Q: What are the two sequences?

A: The target, a histidine phosphatase family protein from Oceanispirochaeta, is: MKLVLIRHGKSGWDSGADDFDRSLNSQGLKDAPFMAEILKKRGIIPTRIISSPALRALTTARIMSEVLECPVIEEKKELYLASSQIILETAMTSMEEEESLFIVGHNPGISLAAQQILGHNVDMPTSCVVVIDLIDSGCEWKLVDSLILCPKDF

The starting minibinder, 71 residues long, is: SISSSTKEQLLSAFDELKENGNFEEVKRRHSSVFSKEFLEAILEAADDDDADDDDYDLPDYAAYILHELEQ

Co-folded model of the target and the binder:
Amino acid sequence: MKLVLIRHGKSGWDSGADDFDRSLNSQGLKDAPFMAEILKKRGIIPTRIISSPALRALTTARIMSEVLECPVIEEKKELYLASSQIILETAMTSMEEEESLFIVGHNPGISLAAQQILGHNVDMPTSCVVVIDLIDSGCEWKLVDSLILCPKDF
Amino acid sequence: SISSSTKEQLLSAFDELKENGNFEEVKRRHSSVFSKEFLEAILEAADDDDADDDDYDLPDYAAYILHELEQ
């Protein structure tokens, strides 16, 4: 089972736009497909994508969906600027054996959720991806391995 | 453009939130940052400028704190 935590791409500002409606900027539109291709090359392919409905998160999820050929995107209103607790609850209720679950969200909640799972500090710039390998031990999910991929590493 | 001092204040509060996880304690220690007036000024300044801080998106952090204050 893979849990993949993704911070949305870098976003710009329009005069008068609410935060919910902020779009990816040119860097975010470059980074999101770049990171999706990295994931594809490593064979990290989603079976489901769950995203915050905020435009910047949803656009990132749609880019991941297109590049990784996963048409299933589920929007969860609760993920908009969500705490780490909400993100962890979403993951725990949605994870299934033999699935690869992508969650696209926002800092600080997404990085803190990764930190709680990994047990060490996790910095997540925009478009950063944390890949977490888990196994079902019968009582709870057990961490097997992890990988952190950020655009600036390449 | 967001001033260097304003950036440092917001980033310091945010780093403490990451280390601590205690929103109410950090809010008390950084009371000037956790005001609607301060945070809305950051969002208005961002309207004229792309956030170019590679490590943090200051408007994203301001929006997060405003969202939490409104809960």

Q: Where do they meet?

A: Binder helix 4 brings D57 and D60 to a basic patch formed by target R7, K10, R22 and R56, while its Y64 and H67 lie against target L81. Helix 3 covers target W13, and helix 1 reaches target P108 and D123. Every structure and outcome here is computed, and none is measured.

Q: The first variant makes D60E and E68D in the binder. What do the old residues touch?

A: D60 forms salt bridges with target R7, R22 and R56, close to the like-charged target D19; E68 grazes target L81. Predicted affinity is essentially unchanged, so the starting binder remains the working design. In a shifted pose, E60 pairs with target R7 and R56 and hydrogen-bonds to H8, while D68 has no steady partner.

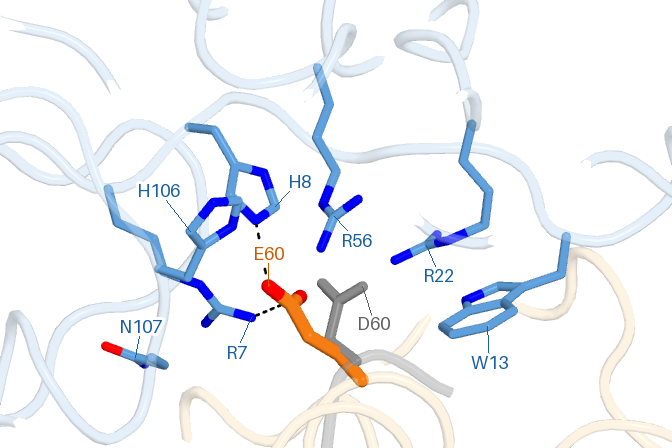
D60E near target R7, H8, R22 and R56, with the old side chain gray, the new one orange and target residues blue. Throughout, dashed lines are the polar contacts of just the one model drawn; only those that persist from model to model count as bonds in the text.

Q: What about D60E with S31P?

A: D60 has the same three arginine partners, and S31, in a loop, makes no lasting target contact. Predicted affinity rises, and this becomes the working design. E60 bridges to target R7 and R22 and rests on W13. P31 stays off the interface; it may stiffen its loop, but the contacts don't settle which change helps.

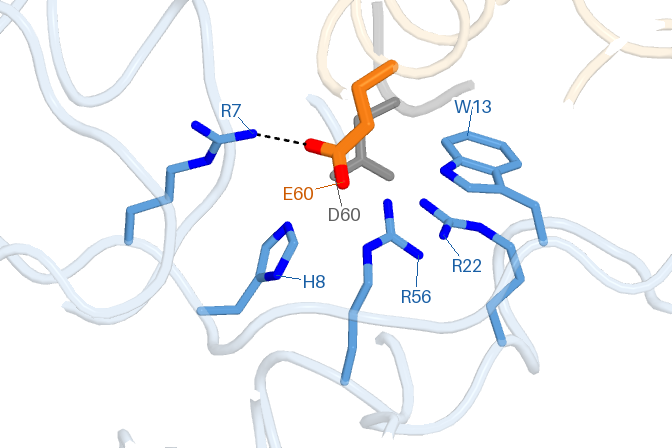
D60E beside target R7, W13, R22 and R56.

Q: And D48N with E60D?

A: D48 lies against target G12 and W13 and hydrogen-bonds to the W13 backbone; E60 holds its two arginines. The variant comes out behind in the prediction. Its placement is uncertain, though shortening E60 and neutralizing D48 could each disturb a contact.

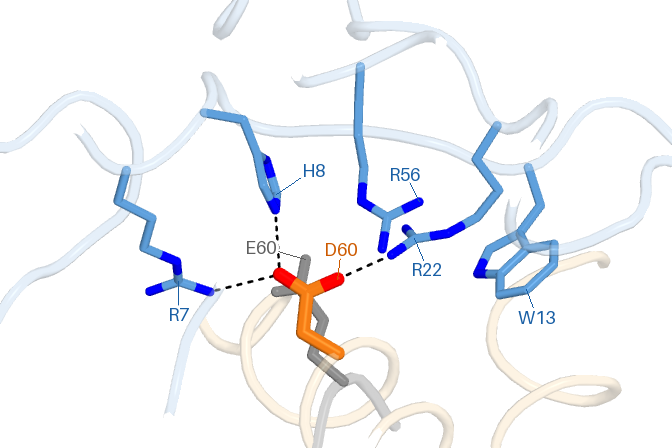
E60D among target R7, W13, R22 and R56.

Q: Suppose E60D comes with Y64H?

A: Besides E60's salt bridges, this involves Y64, which sits against target L81 and P108. The modelled interaction gets much weaker. No reliable pose emerges; a smaller, more polar ring probably covers those nonpolar residues less well.

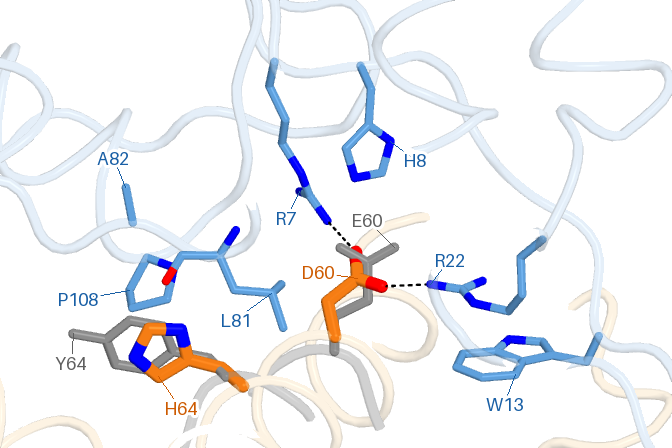
E60D and Y64H with target R7, R22, L81 and P108.

Q: How do E60I and E68R fare?

A: E60 pairs with target R7 and R22, and E68 only brushes target L81 and S83. The result is far inferior by the score. The binder cannot be placed with confidence, plausibly because isoleucine offers the arginines no countercharge.

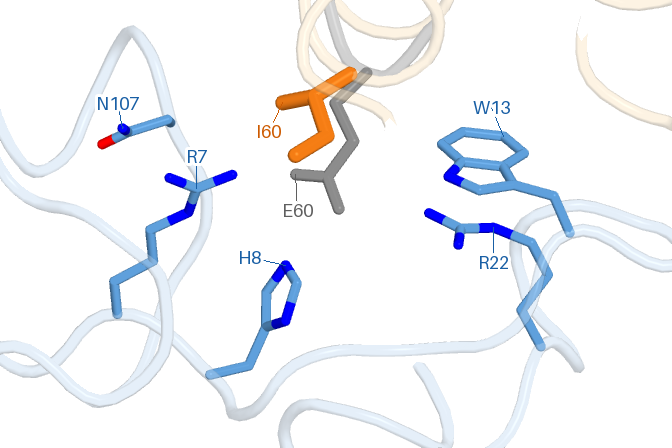
E60I, laid onto the earlier pose, near target R7, W13 and R22.

Q: What happens with D48P and D53V?

A: D48 touches target G12 and W13, whereas D53, in a loop, has no steady partner. Predicted affinity falls. The pose is unclear, but proline might distort helix 3 and cannot reproduce aspartate's hydrogen bonding.

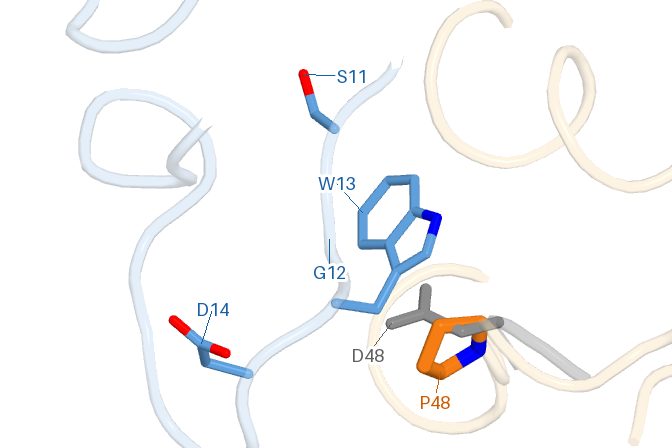
D48P beside target G12, W13 and D14.

Q: What of Q9K, L10M and K18M in helix 1?

A: Q9 and L10 lack steady target contacts. K18 touches target L112, forms a salt bridge with D123, and hydrogen-bonds through its backbone to Q115. The prediction is about level, and the working design stays. M18 keeps the backbone bond and lies against target P108 and L112, so nonpolar contact may offset the lost salt bridge.

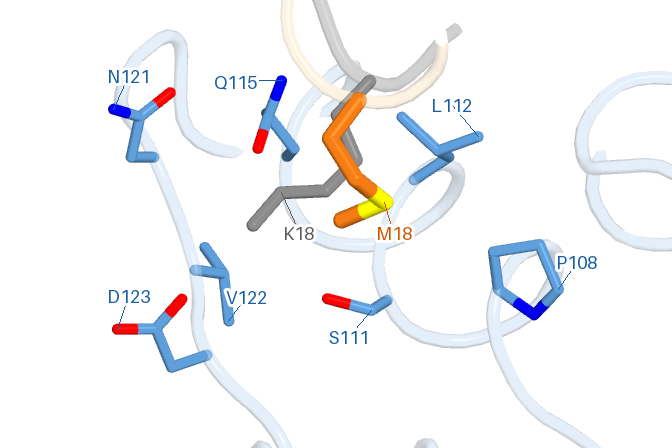
K18M near target P108, L112, Q115 and D123.

Q: And F14Y with H67L?

A: F14 rests on target P108; H67 lies against target Y80 and L81 and hydrogen-bonds to the Y80 backbone. The modelled interaction holds roughly steady, so neither change is kept. Y14 still meets target P108, and L67 retains only L81. The pose shifts, and new polar contacts elsewhere may balance the salt bridges that binder D57 and E60 lose.

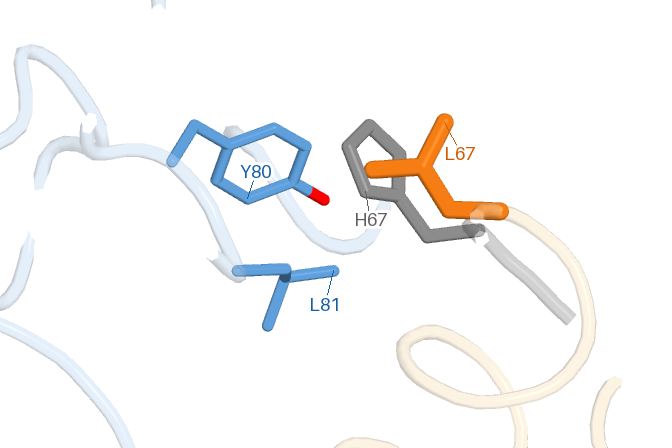
H67L against target Y80 and L81.

Q: What do K18E and E60A do?

A: K18 pairs with target D123, and E60 with target R7 and R22. Predicted affinity falls sharply. There is no dependable pose, and either change could be responsible: one puts an acid opposite an acid, and the other removes the arginines' partner.

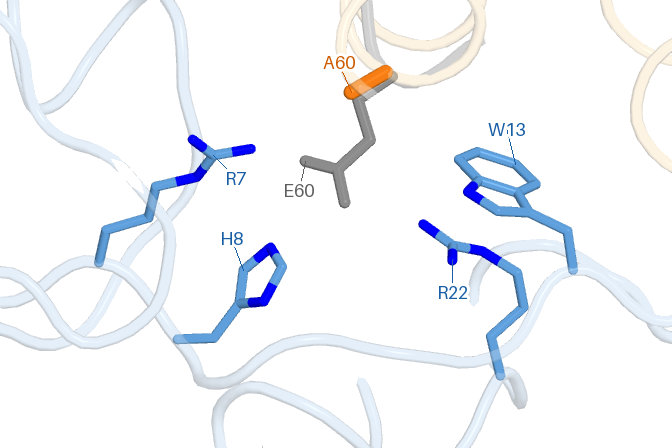
E60A, laid onto the earlier pose, near target R7, W13 and R22.

Q: How about D47W and H67I?

A: D47 skims target W13, and H67 contacts target Y80 and L81. This variant comes out far behind in the prediction. With its placement unresolved, the cause is open. Leucine was tolerated at 67, so suspicion falls on tryptophan's bulk or isoleucine's branching near the backbone.

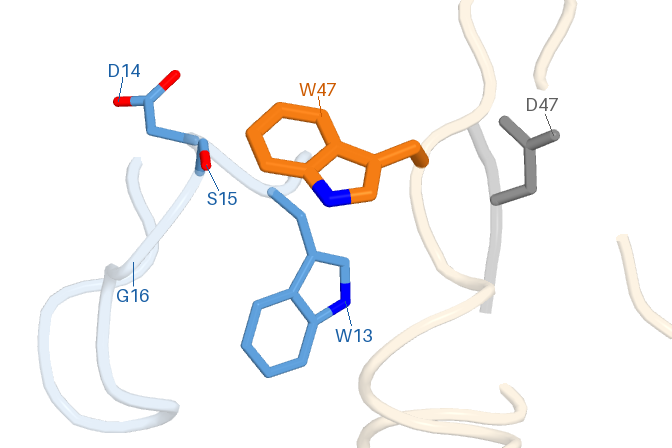
D47W beside target W13, D14 and S15.

Q: And F14R with D48S?

A: F14 covers target P108, and D48 holds the target's W13 backbone. The pair is inferior by the score. Neither R14 nor S48 keeps a steady target contact, which suggests two footholds are lost.

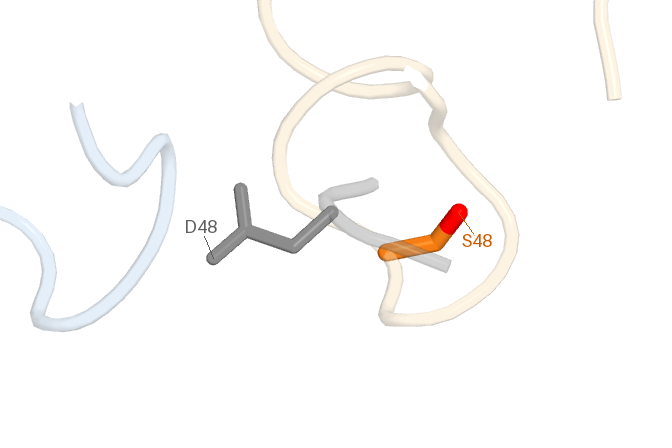
D48S, with the old binder laid onto the new pose and no target residue close enough to draw.

Q: What follows from D57N and A63F?

A: D57 forms a salt bridge with target R7, and A63 lightly touches target D19 and L81. The modelled interaction weakens greatly. The pose is uncertain; asparagine gives up the charge, and phenylalanine may not fit where alanine sat.

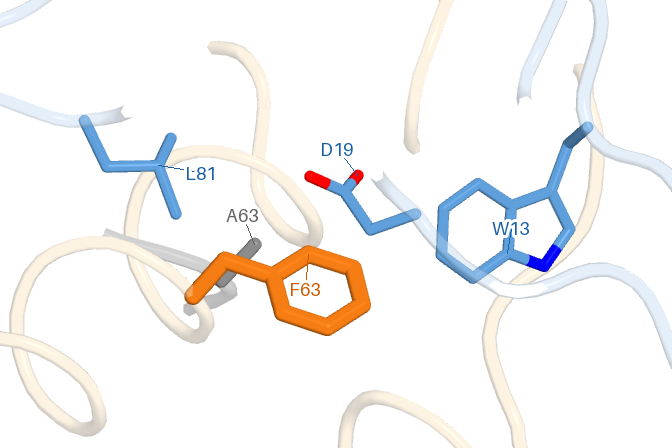
A63F near target W13, D19 and L81.

Q: What about L43E, Y56T and A63L?

A: L43 lies on target W13, and A63 is near target D19 and L81. Y56 contacts target K10 and T126 and hydrogen-bonds to the S11 backbone. Predicted affinity drops steeply. No pose is convincing; charge against the tryptophan, shorter reach at 56 and crowding at 63 are all candidates.

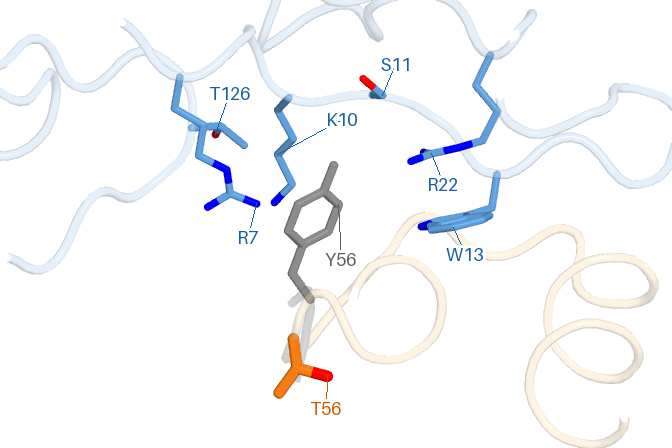
Y56T near target K10, S11 and T126.

Q: And L17M, D47K and Y56E?

A: L17 has no steady contact, D47 skims target W13, and Y56 touches target K10, S11 and T126. The variant is superior by the score and becomes the working design. E56 bridges to target R7 and hydrogen-bonds to T126, K47 lies along target W13, and M17 stays clear. Binder E60 loses target R22 but gains H106 and N107. Another acid probably suits the basic patch, though no change is isolated.

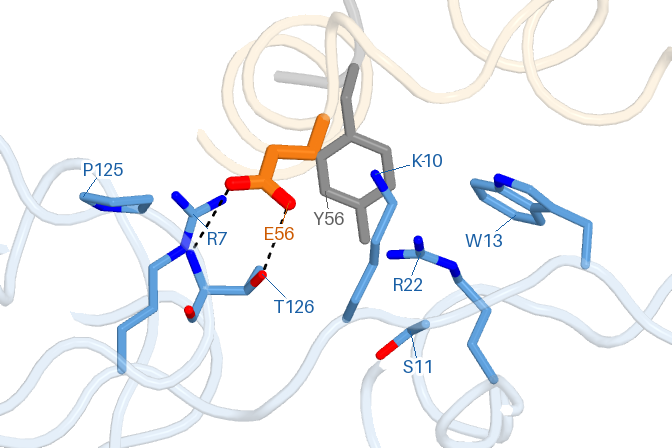
Y56E among target R7, K10, R22 and T126.

Q: How do D52S and Y61F turn out?

A: D52, in a loop, has no regular partner, and Y61 rests on target P108. The modelled interaction gets stronger, and both are carried forward. F61 keeps that contact, and S52 grazes target K10. Binder M17 now reaches target L112, while F14 leaves P108. Dropping the hydroxyl may suit this nonpolar surface, but the contacts give no clear explanation.

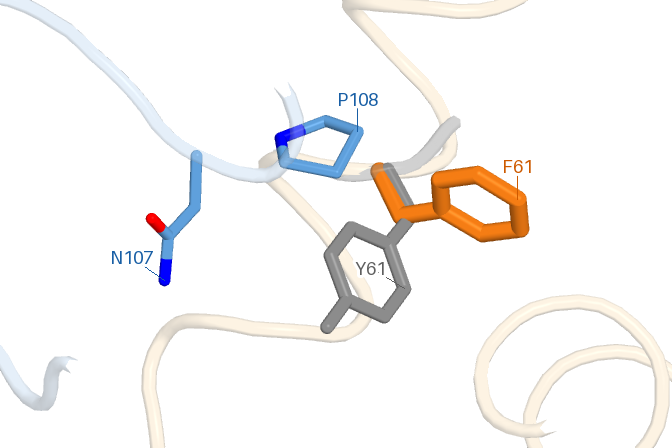
Y61F beside target N107 and P108.

Q: What about A46K and K47Q?

A: Both old residues lie against target W13. Predicted affinity falls. K46 hydrogen-bonds to target S15 instead, and Q47 hardly reaches W13, so poorer coverage of the tryptophan is the likely cost.

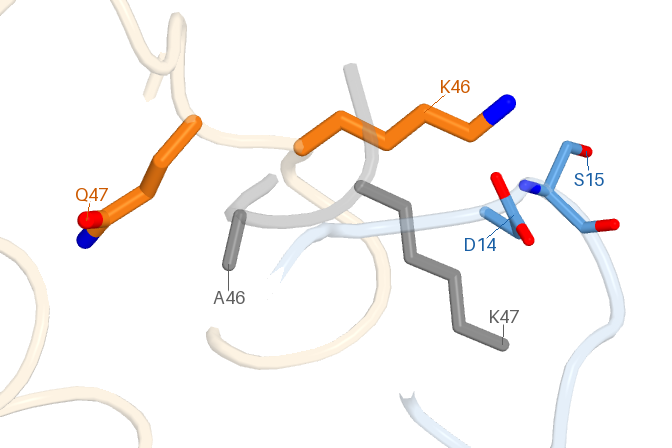
A46K and K47Q near target D14 and S15, with the old binder laid onto the new pose.

Q: And K18M with E68Q?

A: K18 now hydrogen-bonds to target Q115 and the V122 backbone and pairs with D123; E68 brushes target L81 and S83. The variant comes out ahead in the prediction and becomes the working design. M18 covers target P108 and L112, and Q68 hydrogen-bonds to the target's L81 backbone. Glutamine can donate a hydrogen bond where glutamate cannot. That may matter, since K18M appeared earlier without a gain, although in different company.

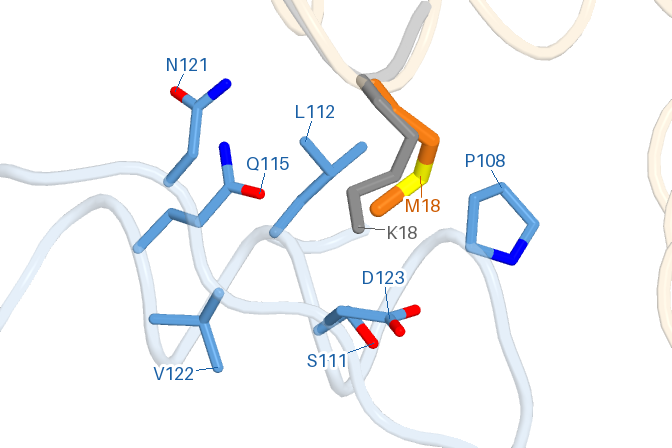
K18M beside target P108, L112, Q115 and D123.

Q: What do M17L, G21F and D57A bring?

A: M17 lies against target P108 and L112, G21 grazes L112, and D57 pairs with target R7. The modelled interaction gets much weaker. F21 reaches target L112, Q115 and Q116, but A57 has no steady contact, and both L17 and M18 lose target P108. The added ring apparently cannot repay these losses.

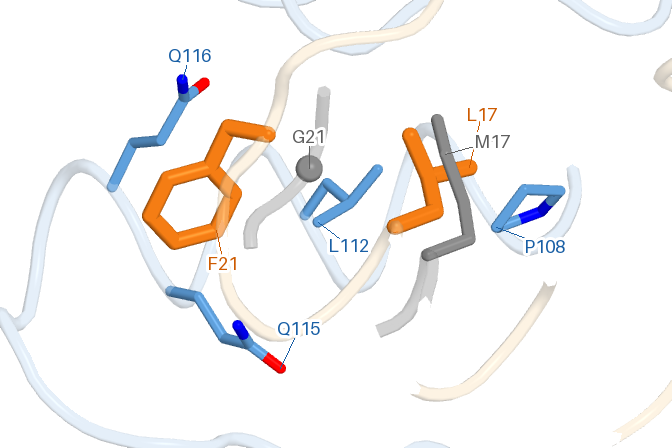
M17L and G21F near target P108, L112, Q115 and Q116.

Q: Which design is best overall?

A: The one that added K18M and E68Q, also carrying L17M, S31P, D47K, D52S, Y56E, D60E and Y61F. It is far superior to the start by the score, with a confidently predicted interface. Its sequence is: SISSSTKEQLLSAFDEMMENGNFEEVKRRHPSVFSKEFLEAILEAAKDDDASDDDEDLPEFAAYILHQLEQ

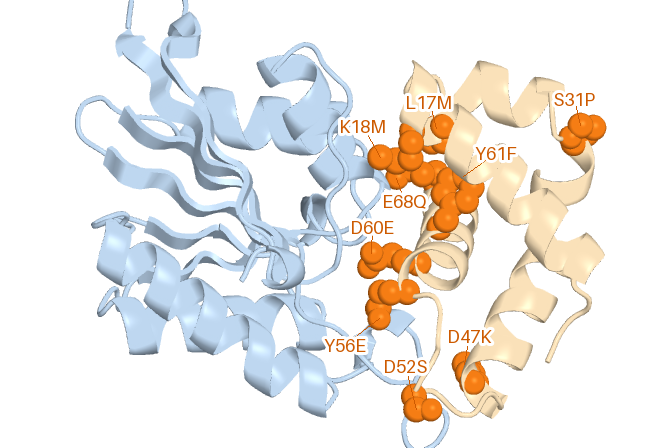
The final complex, with the target pale blue, the binder pale orange and side chains that differ from the start as orange spheres.

Q: What does this target want from a binder?

A: The predictions favor acids at binder positions 56, 57 and 60, facing target R7, R22 and R56, with glutamate at 60 also reaching target H8 and H106. Every variant that removed the charge at 57 or 60 fell far behind, though each carried other changes.

Around that center, they favor nonpolar coverage. Binder L43, A46 and the long chain of K47 lie on target W13, with K47 also pairing with target D18. Binder M17, M18, F61 and Y64 cover the surface formed by target P108, L112 and L81. Hydrogen-bond donors at binder 67 and 68 suit the target's Y80 and L81 backbone, although leucine is tolerated at 67.

On the evidence of combined changes, the predictions argue against enlarging binder A63, replacing D48, putting charge at 43 or 46, or swapping the aromatic rings at 14 and 64 for charged or smaller polar side chains.